# A nanobody against the helical face of a hemerythrin protein

A methionine, with its long, flexible and oily side chain, sits on a helical face of the hemerythrin HHE cation-binding protein from Acidiferrobacter. It shares that surface with valines and prolines, as well as a lysine, a glutamate and an asparagine. This patch was the target for a ranked series of nanobody variants.

The target sequence: MSSFLAAQHRELDQLMEDADNACGTPQGAAAFARFREAMEHHLEIEERVLFPEFAQRTGPGGPLVVMRQEHDAIRGLLASGQDGQGAACRALFDTMTVLVSQHHLKEENVLYPMSDTLLADCAEGLLAAMREATVVHE

The starting nanobody: EVQLVESGGGLVQPGGSLTLSCAASGFNLGTVAMAWYRQAPGKKRELVAGVSTDGGTNYMDSVKGRFTISRDNAKNSVYLQMNSLRAEDTAVYYCAAEFSGDEDPFYWGQGTLVTVSS

Here is the predicted structure of the unmutated complex.
């Protein structure tokens, strides 16, 4: 599970860099839309597939409280920059890069390794569900 | 199963020493900040000592020079050496895991009671 989700993070990192580099160009809106759509889908996969099973094993609280808060913050930034244009585009990506990078590190260093251990008994089924959700969106 | 399990609490006279241990299972201690908190009866839980992933430490003022936090990542454990204990150190002591020292803990142990009494 962790390697599948970390690979999505690498794809998001590239889309984020592309959108940042496209700020203020004719391509900015399309690059931002690609990044927004991929990020929102990734967050949804985690929230619909991973988080429910993780919460079932760990009980209320734990790292998911922070993960959900950071997902909300990321969605807030995505909403504020919908057209990828305007004076705020570069400032948006300065903030977005910091938030997303820190969020990904918390997941890759803590949440995903815990998930591999705690959810080993259902890992094949969860991974299949995540792959199916990814294919349907693409 | 994810657990933080504290041990080493007990009854001790003023001026005495105790070592608290916290063993983590189900996650890698080396990738998170670790801390000891305490809660005395009728008081809010308070941070006592913290240790970052790179080994940096911090302490509340009232325990500086008396308490030492340490981590042993190979044993997946964190320790609190408590010296020169005082009656006001009486509390339930909790081990906690944090993403960073400026974030709220995401896991807590069940606590170990330290009673300092003559």
């Amino acid at each position: 599970m962790s390697s599948f989700l970390a690979a999505q993070h690498r794809e998001l990192d590239q889309l984020m860099e592309d959108a940042d580099n496209a700020c203020g160009t004719p391509q900015g809106a399309a690059a931002f839309a690609r990044f927004r759509e991929a990020m929102e889908h990734h967050l949804e996969i985690e929230e619909r597939v991973l988080f429910p099973e993780f919460a079932q094993r760990t009980g209320p609280g734990g790292p998911l409280v922070v993960m959900r808060q950071e997902h909300d913050a990321i969605r807030g930034l995505l909403a504020s920059g919908q057209d990828g244009q305007g004076a705020a585009c570069r400032a948006l990506f300065d903030t977005m890069t910091v938030l997303v990078s820190q969020h990904h590190l918390k997941e890759e260093n803590v949440l995903y390794p815990m998930s591999d251990t705690l959810l080993a008994d259902c890992a094949e089924g969860l991974l299949a569900a995540m792959r199916e959700a990814t294919v349907v969106h693409e | 199963e994810v657990q933080l399990v504290e041990s080493g609490g007990g009854l001790v006279q003023p001026g005495g020493s105790l070592t608290l241990s916290c063993a983590a299972s189900g996650f890698n201690l080396g990738t998170v900040a670790m801390a000891w908190y305490r809660q005395a009866p009728g008081k809010k839980r308070e941070l006592v000592a913290g240790v970052s992933t790179d080994g940096g430490t911090n302490y509340m003022d009232s325990v500086k020079g008396r308490f030492t936090i340490s981590r042993d990542n190979a044993k997946n454990s964190v320790y609190l050496q408590m010296n020169s204990l005082r009656a006001e150190d009486t509390a339930v002591y909790y081990c906690a895991a944090e993403f960073s020292g400026d974030e709220d803990p995401f896991y807590w142990g069940q606590g170990t009671l330290v009673t300092v009494s003559s």

Every structure and change in binding described here is a computational prediction, not an experimental observation. Residues are numbered sequentially along each chain, without an antibody numbering scheme.

At the start, that methionine, the target's Met114, lay against the nanobody's Val2 in the framework, Phe27 in the CDR1 loop and Tyr107 in the CDR3 loop. Two more CDR3 residues, Phe99 and Phe106, covered the surface around the target's Pro63 and Val110. A script chose the mutations, and each candidate was built on and compared with the working design, meaning the best one so far.

## CDR3 and its charges

The first candidate combined G101L and D104S in CDR3 and was a better predicted binder. Neither position made steady contact with the target before or after. Elsewhere, the nanobody's Val2 and Phe106 lost contact with the target's Leu118 and Val110, respectively, so the contacts do not explain the gain. Replacing a flexible glycine or removing a negative charge may have suited the loop. Both mutations entered the working design.

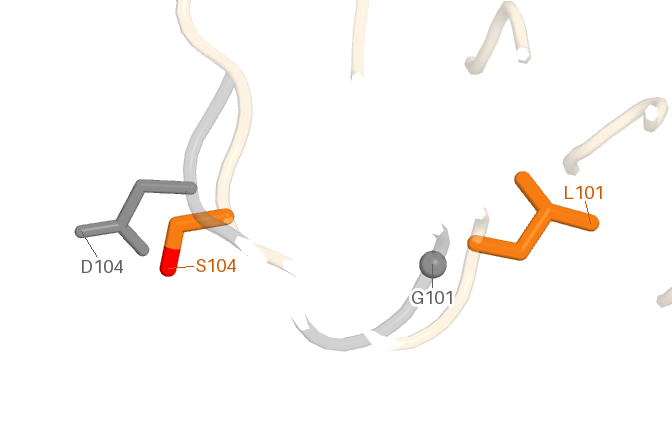
G101L and D104S, with old side chains in gray and new ones in orange; target residues, blue in the close-ups, are too distant to appear here. Each close-up shows one of several predicted models, with close polar atoms joined by dashes; the text follows the consensus of the predictions, so the two can differ.

Next came E103R with Y107R, also in CDR3, a pair strongly disfavored by the calculation. Glu103 had formed a salt bridge with the target's Lys106, despite lying near the like-charged Glu70, while Tyr107 had rested against the target's Gly62, Pro63 and Met114. With two arginines, the nanobody could not be placed reliably. A positive charge facing the lysine could be responsible, as could one on the nonpolar patch. The pair was dropped.

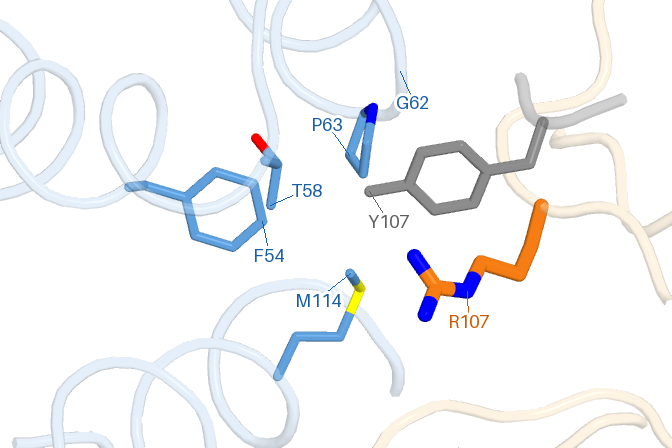
Y107R beside the target's Phe54, Thr58, Gly62, Pro63 and Met114.

## Across the three binding loops

L29F, in CDR1, was predicted to be helpful. Neither leucine nor phenylalanine touched the target consistently, but other contacts shifted. The nanobody's Val2 gained packing against the target's Met114, Thr117 and Leu118, while its Phe27, Val32 and Tyr107 lost their packing against Met114, Val110 and Gly62, respectively. The ring may have acted indirectly, adjusting how CDR1 and the nearby framework sat. Phe29 was kept.

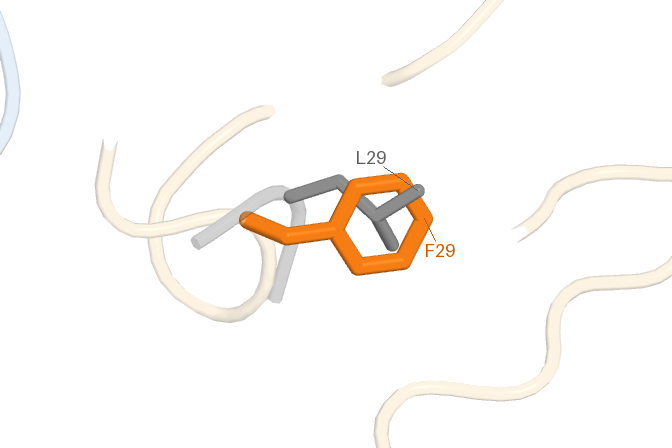
L29F, with the old binder laid onto the new pose and no target residue near enough to draw.

Pairing T31M in CDR1 with F106Y in CDR3 gave a much poorer predicted binder. Thr31 had leaned on the target's Asn109, and Phe106 had nestled among its Gly62, Pro63, Val110 and Met114. No dependable bound structure emerged for the variant. Tyrosine would add a polar hydroxyl to largely nonpolar surroundings, though this candidate could not separate that effect from the methionine's. Neither mutation was retained.

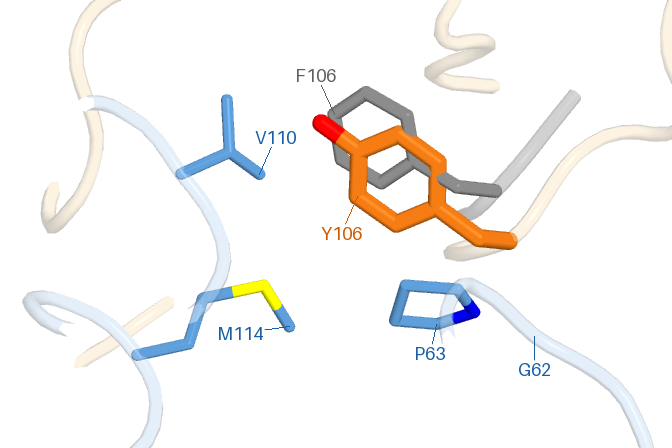
F106Y among the target's Gly62, Pro63, Val110 and Met114.

The CDR2 mutation N58D was predicted to be harmless, with no clear benefit. It exchanged an amide for a negatively charged group of similar size, and neither had a lasting contact with the target, which probably explains the indifference. The working design kept Asn58.

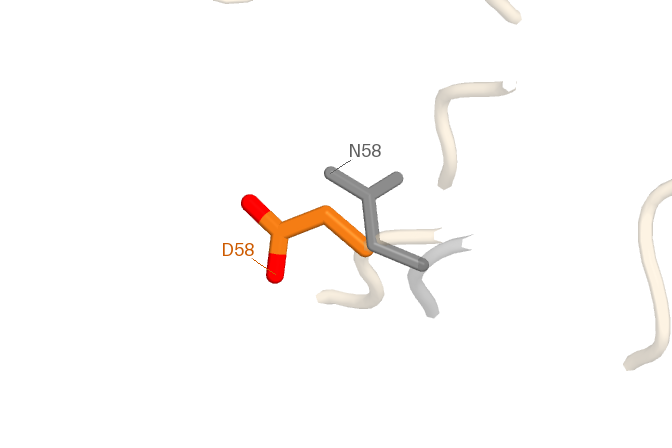
N58D, with no target residue close enough to show.

## CDR1 beside the target's Asn109 and Val110

T31N was computed to be highly unfavorable. Asparagine lay against the target's Asn109 just as threonine had, so the contacts leave the large loss unexplained. The nanobody kept Thr31.

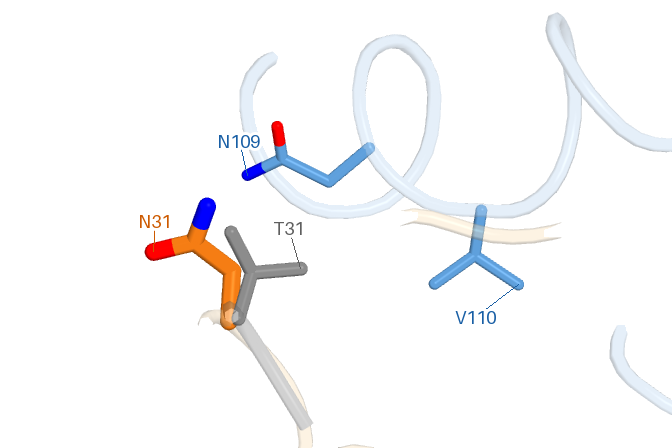
T31N next to the target's Asn109 and Val110.

Combining T31N with its neighbor V32M was also strongly disfavored. Here Asn31 both touched the target's Asn109 and hydrogen-bonded to its backbone, and Met32 pressed against the target's Val110, which Val32 had only grazed. However, the nanobody's Val2 came away from Thr117 and Leu118, and its Gly26 lost a backbone hydrogen bond with Met114. The local gains may have cost a better fit elsewhere, although T31N had already fared badly without V32M. The pair was set aside.

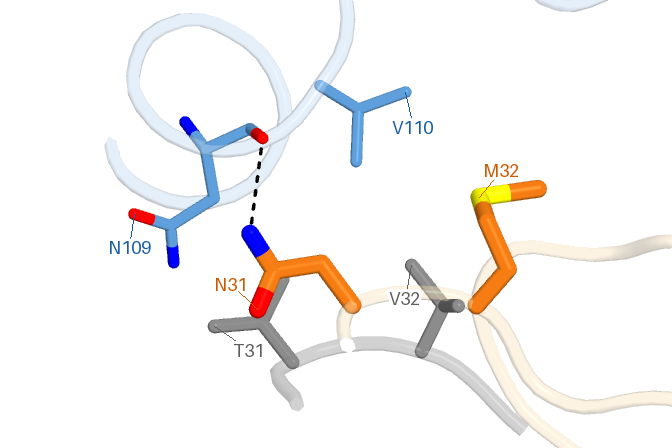
T31N and V32M with the target's Asn109 and Val110.

At the same two positions, T31W with V32Y was predicted to be very harmful. Two large aromatics replaced the small side chains that had met the target's Asn109 and brushed its Val110, and the calculation found no convincing way to seat the nanobody. The two rings may have been hard to accommodate together, but neither can be singled out. Thr31 and Val32 stayed.

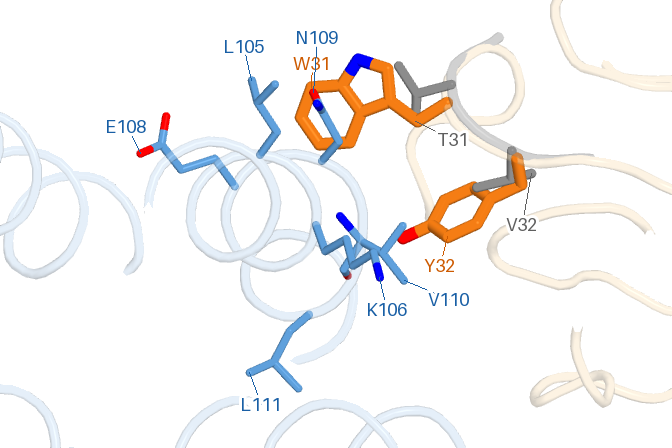
T31W and V32Y laid onto the earlier design's pose, near the target's Leu105, Lys106, Glu108, Asn109, Val110 and Leu111.

## CDR3 against the target's helices

On its own, F106Y made a far poorer predicted binder. Phenylalanine had contacted the target's Gly62, Pro63, Val110 and Met114, whereas the tyrosine variant had no trustworthy placement. The only difference was a hydroxyl group, which probably lacked either room or a hydrogen-bonding partner. This mutation could therefore have accounted for the earlier result with T31M, leaving that methionine's effect unknown. Phe106 remained.

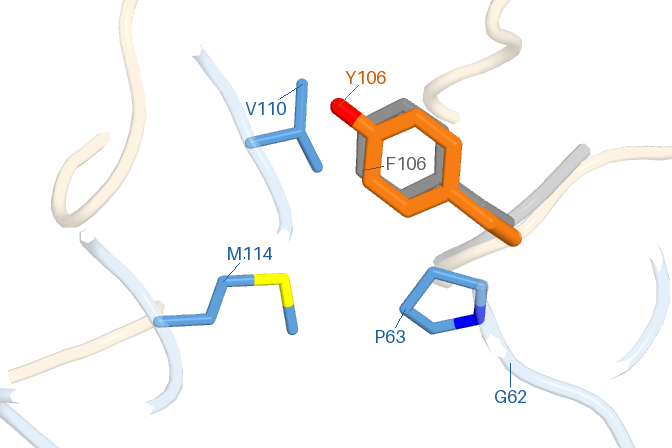
The single mutation F106Y, surrounded by the target's Gly62, Pro63, Val110 and Met114.

F99Q was heavily disfavored by the calculation. The nanobody's Phe99 had spanned the target's Pro63, Val66, Met67, Lys106 and Val110, and with glutamine the bound arrangement became uncertain. A flat hydrophobic ring can cover such a surface, including the hydrocarbon stem of a lysine. A smaller, polar amide presumably could not, and the mutation was discarded.

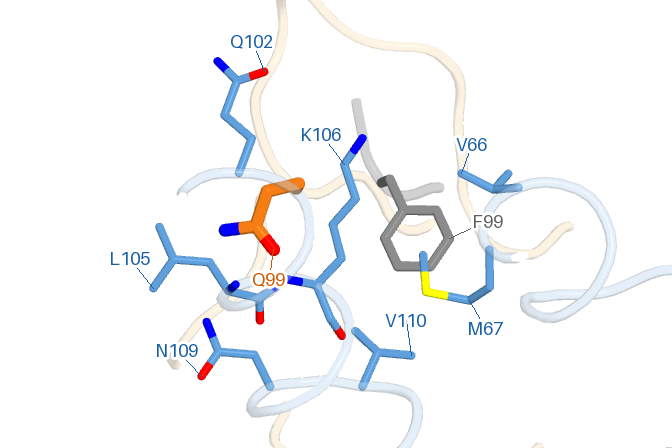
F99Q with the target's Val66, Met67, Gln102, Leu105, Lys106, Asn109 and Val110.

E103D, which shortened an acidic side chain by one carbon, was computed to be unfavorable. Glutamate had reached the target's Lys106 while sitting near its Glu70, but aspartate held no steady contact at all. Losing the salt bridge seems to have outweighed any relief from repulsion, suggesting that reach mattered as well as charge. Glu103 was retained.

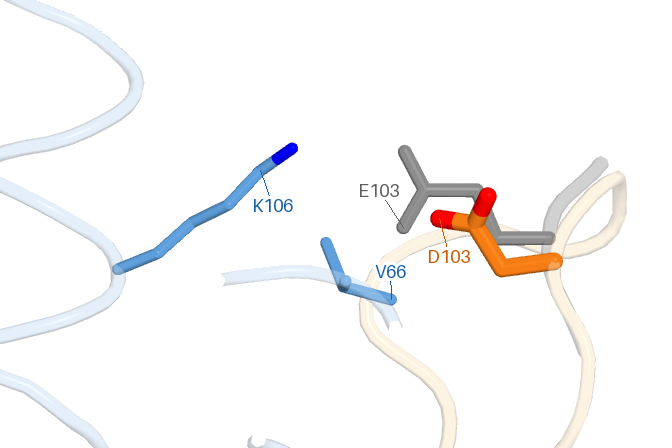
E103D near the target's Val66 and Lys106.

With Y107L, the nanobody became a better predicted binder. By this stage Tyr107 touched only the target's Met114, and leucine made no persistent contact, so the contacts offer no reason for the improvement. The aromatic ring was apparently dispensable here, unlike its neighbor at position 106. Leu107 joined the working design.

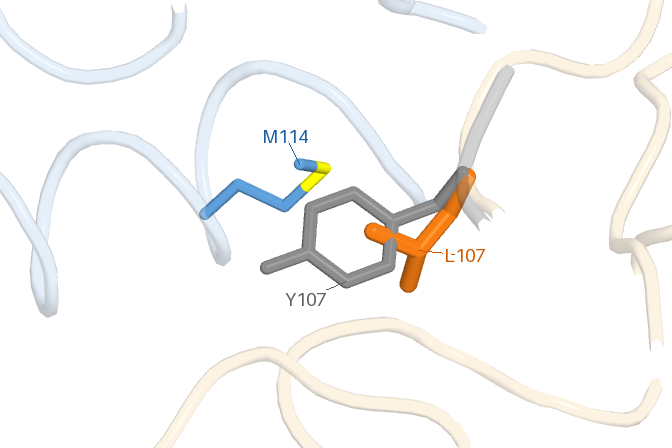
Y107L beside the target's Met114.

## The flanks of the hydrophobic patch

G26I in CDR1 together with E103F in CDR3 was predicted to be severely harmful. Gly26 had shared a backbone hydrogen bond with the target's Met114, and Glu103 had paired with its Lys106 near Glu70. The variant yielded no reliable complex. Phenylalanine cannot form a salt bridge, and isoleucine restricts the backbone more than glycine does, so either could have contributed. Both were left out.

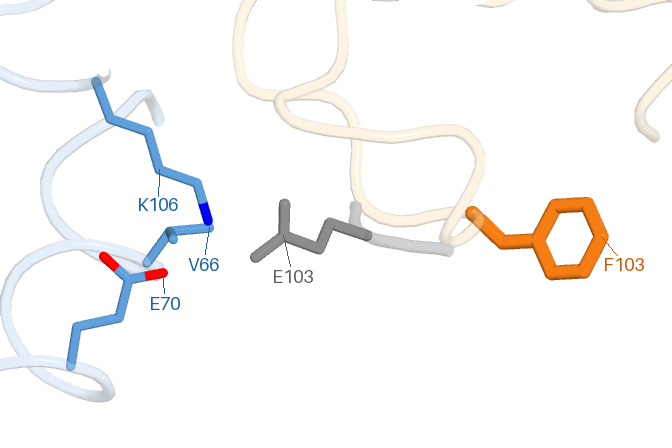
E103F laid onto the earlier design's pose, with the target's Val66, Glu70 and Lys106.

G26I alone was computed to be very unfavorable too. The backbone bond to the target's Met114 disappeared, and Ile26 found no steady contact in its place. The nanobody's Phe27 also parted from the target's Val110, and its Phe106 from Met114. Glycine probably allowed a close approach or a backbone shape that a branched side chain could not match. The working design kept it.

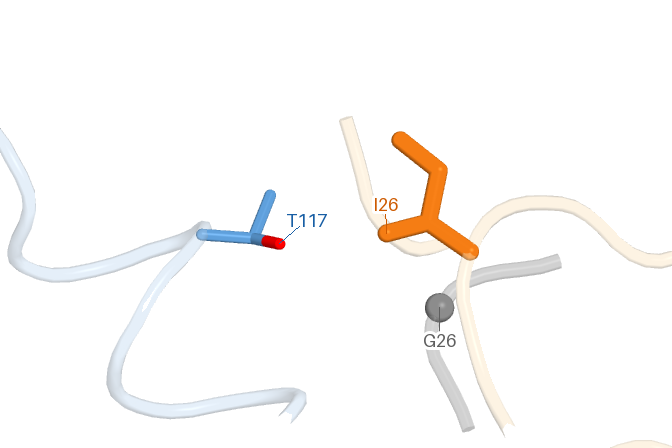
G26I next to the target's Thr117.

T31F, in CDR1, was neither favored nor disfavored by the calculation. Where threonine had touched only the target's Asn109, phenylalanine also reached Leu105, Lys106 and Val110, yet the wider footprint brought no predicted advantage. Since this large ring was tolerated and the smaller asparagine was not, size alone cannot explain the position's preferences. Thr31 stayed in place.

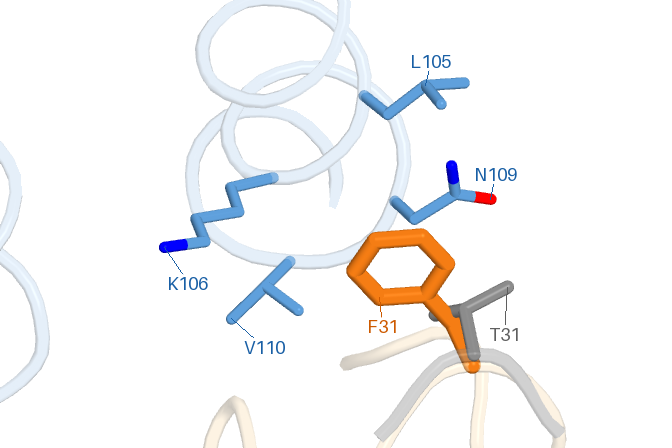
T31F against the target's Leu105, Lys106, Asn109 and Val110.

## The interface as a whole

The best design of the series carried L29F, G101L, D104S and Y107L. It was a far better predicted binder than the start, and its interface was modelled with confidence.

Its sequence: EVQLVESGGGLVQPGGSLTLSCAASGFNFGTVAMAWYRQAPGKKRELVAGVSTDGGTNYMDSVKGRFTISRDNAKNSVYLQMNSLRAEDTAVYYCAAEFSLDESPFLWGQGTLVTVSS

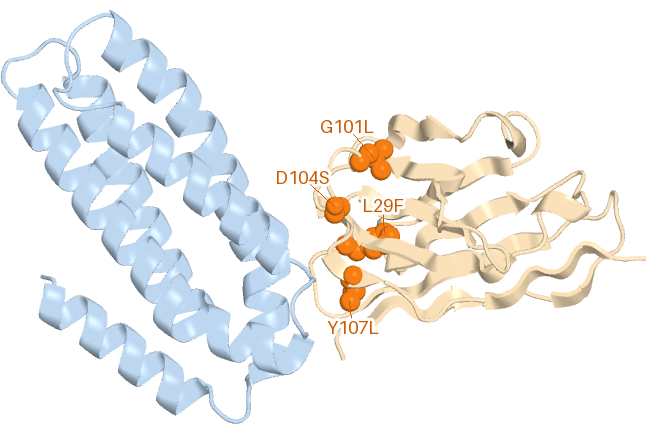
The final complex, with the target in pale blue, the nanobody in pale orange and the side chains that differ from the start as orange spheres.

None of the four new residues made steady contact with the target, so the predicted gains seem to have been indirect. Added contacts, as with T31F or the T31N and V32M pair, did not guarantee a better result.

For this target, the predictions favor a hydrophobic center built on two nanobody phenylalanines. Phe99 covers the target's Pro63, Val66, Met67, Lys106 and Val110, while Phe106 covers Gly62, Pro63, Val110 and Met114. Beside them, position 103 does best with a glutamate, long enough to pair with the target's Lys106.

In CDR1, the predictions favor glycine at position 26 for its backbone bond to the target's Met114, and accept threonine or phenylalanine at position 31. The modelled interface also uses the nanobody's Phe27 against Val110, its Asn28 for hydrogen bonds to Asn109, and its Val2 against Met114, Thr117 and Leu118, though those three were never varied.

The changes the predictions warn against in the nanobody are a polar amide at 99, an added hydroxyl at 106, a shorter acid at 103, asparagine at 31 and a bulky, branched side chain at 26.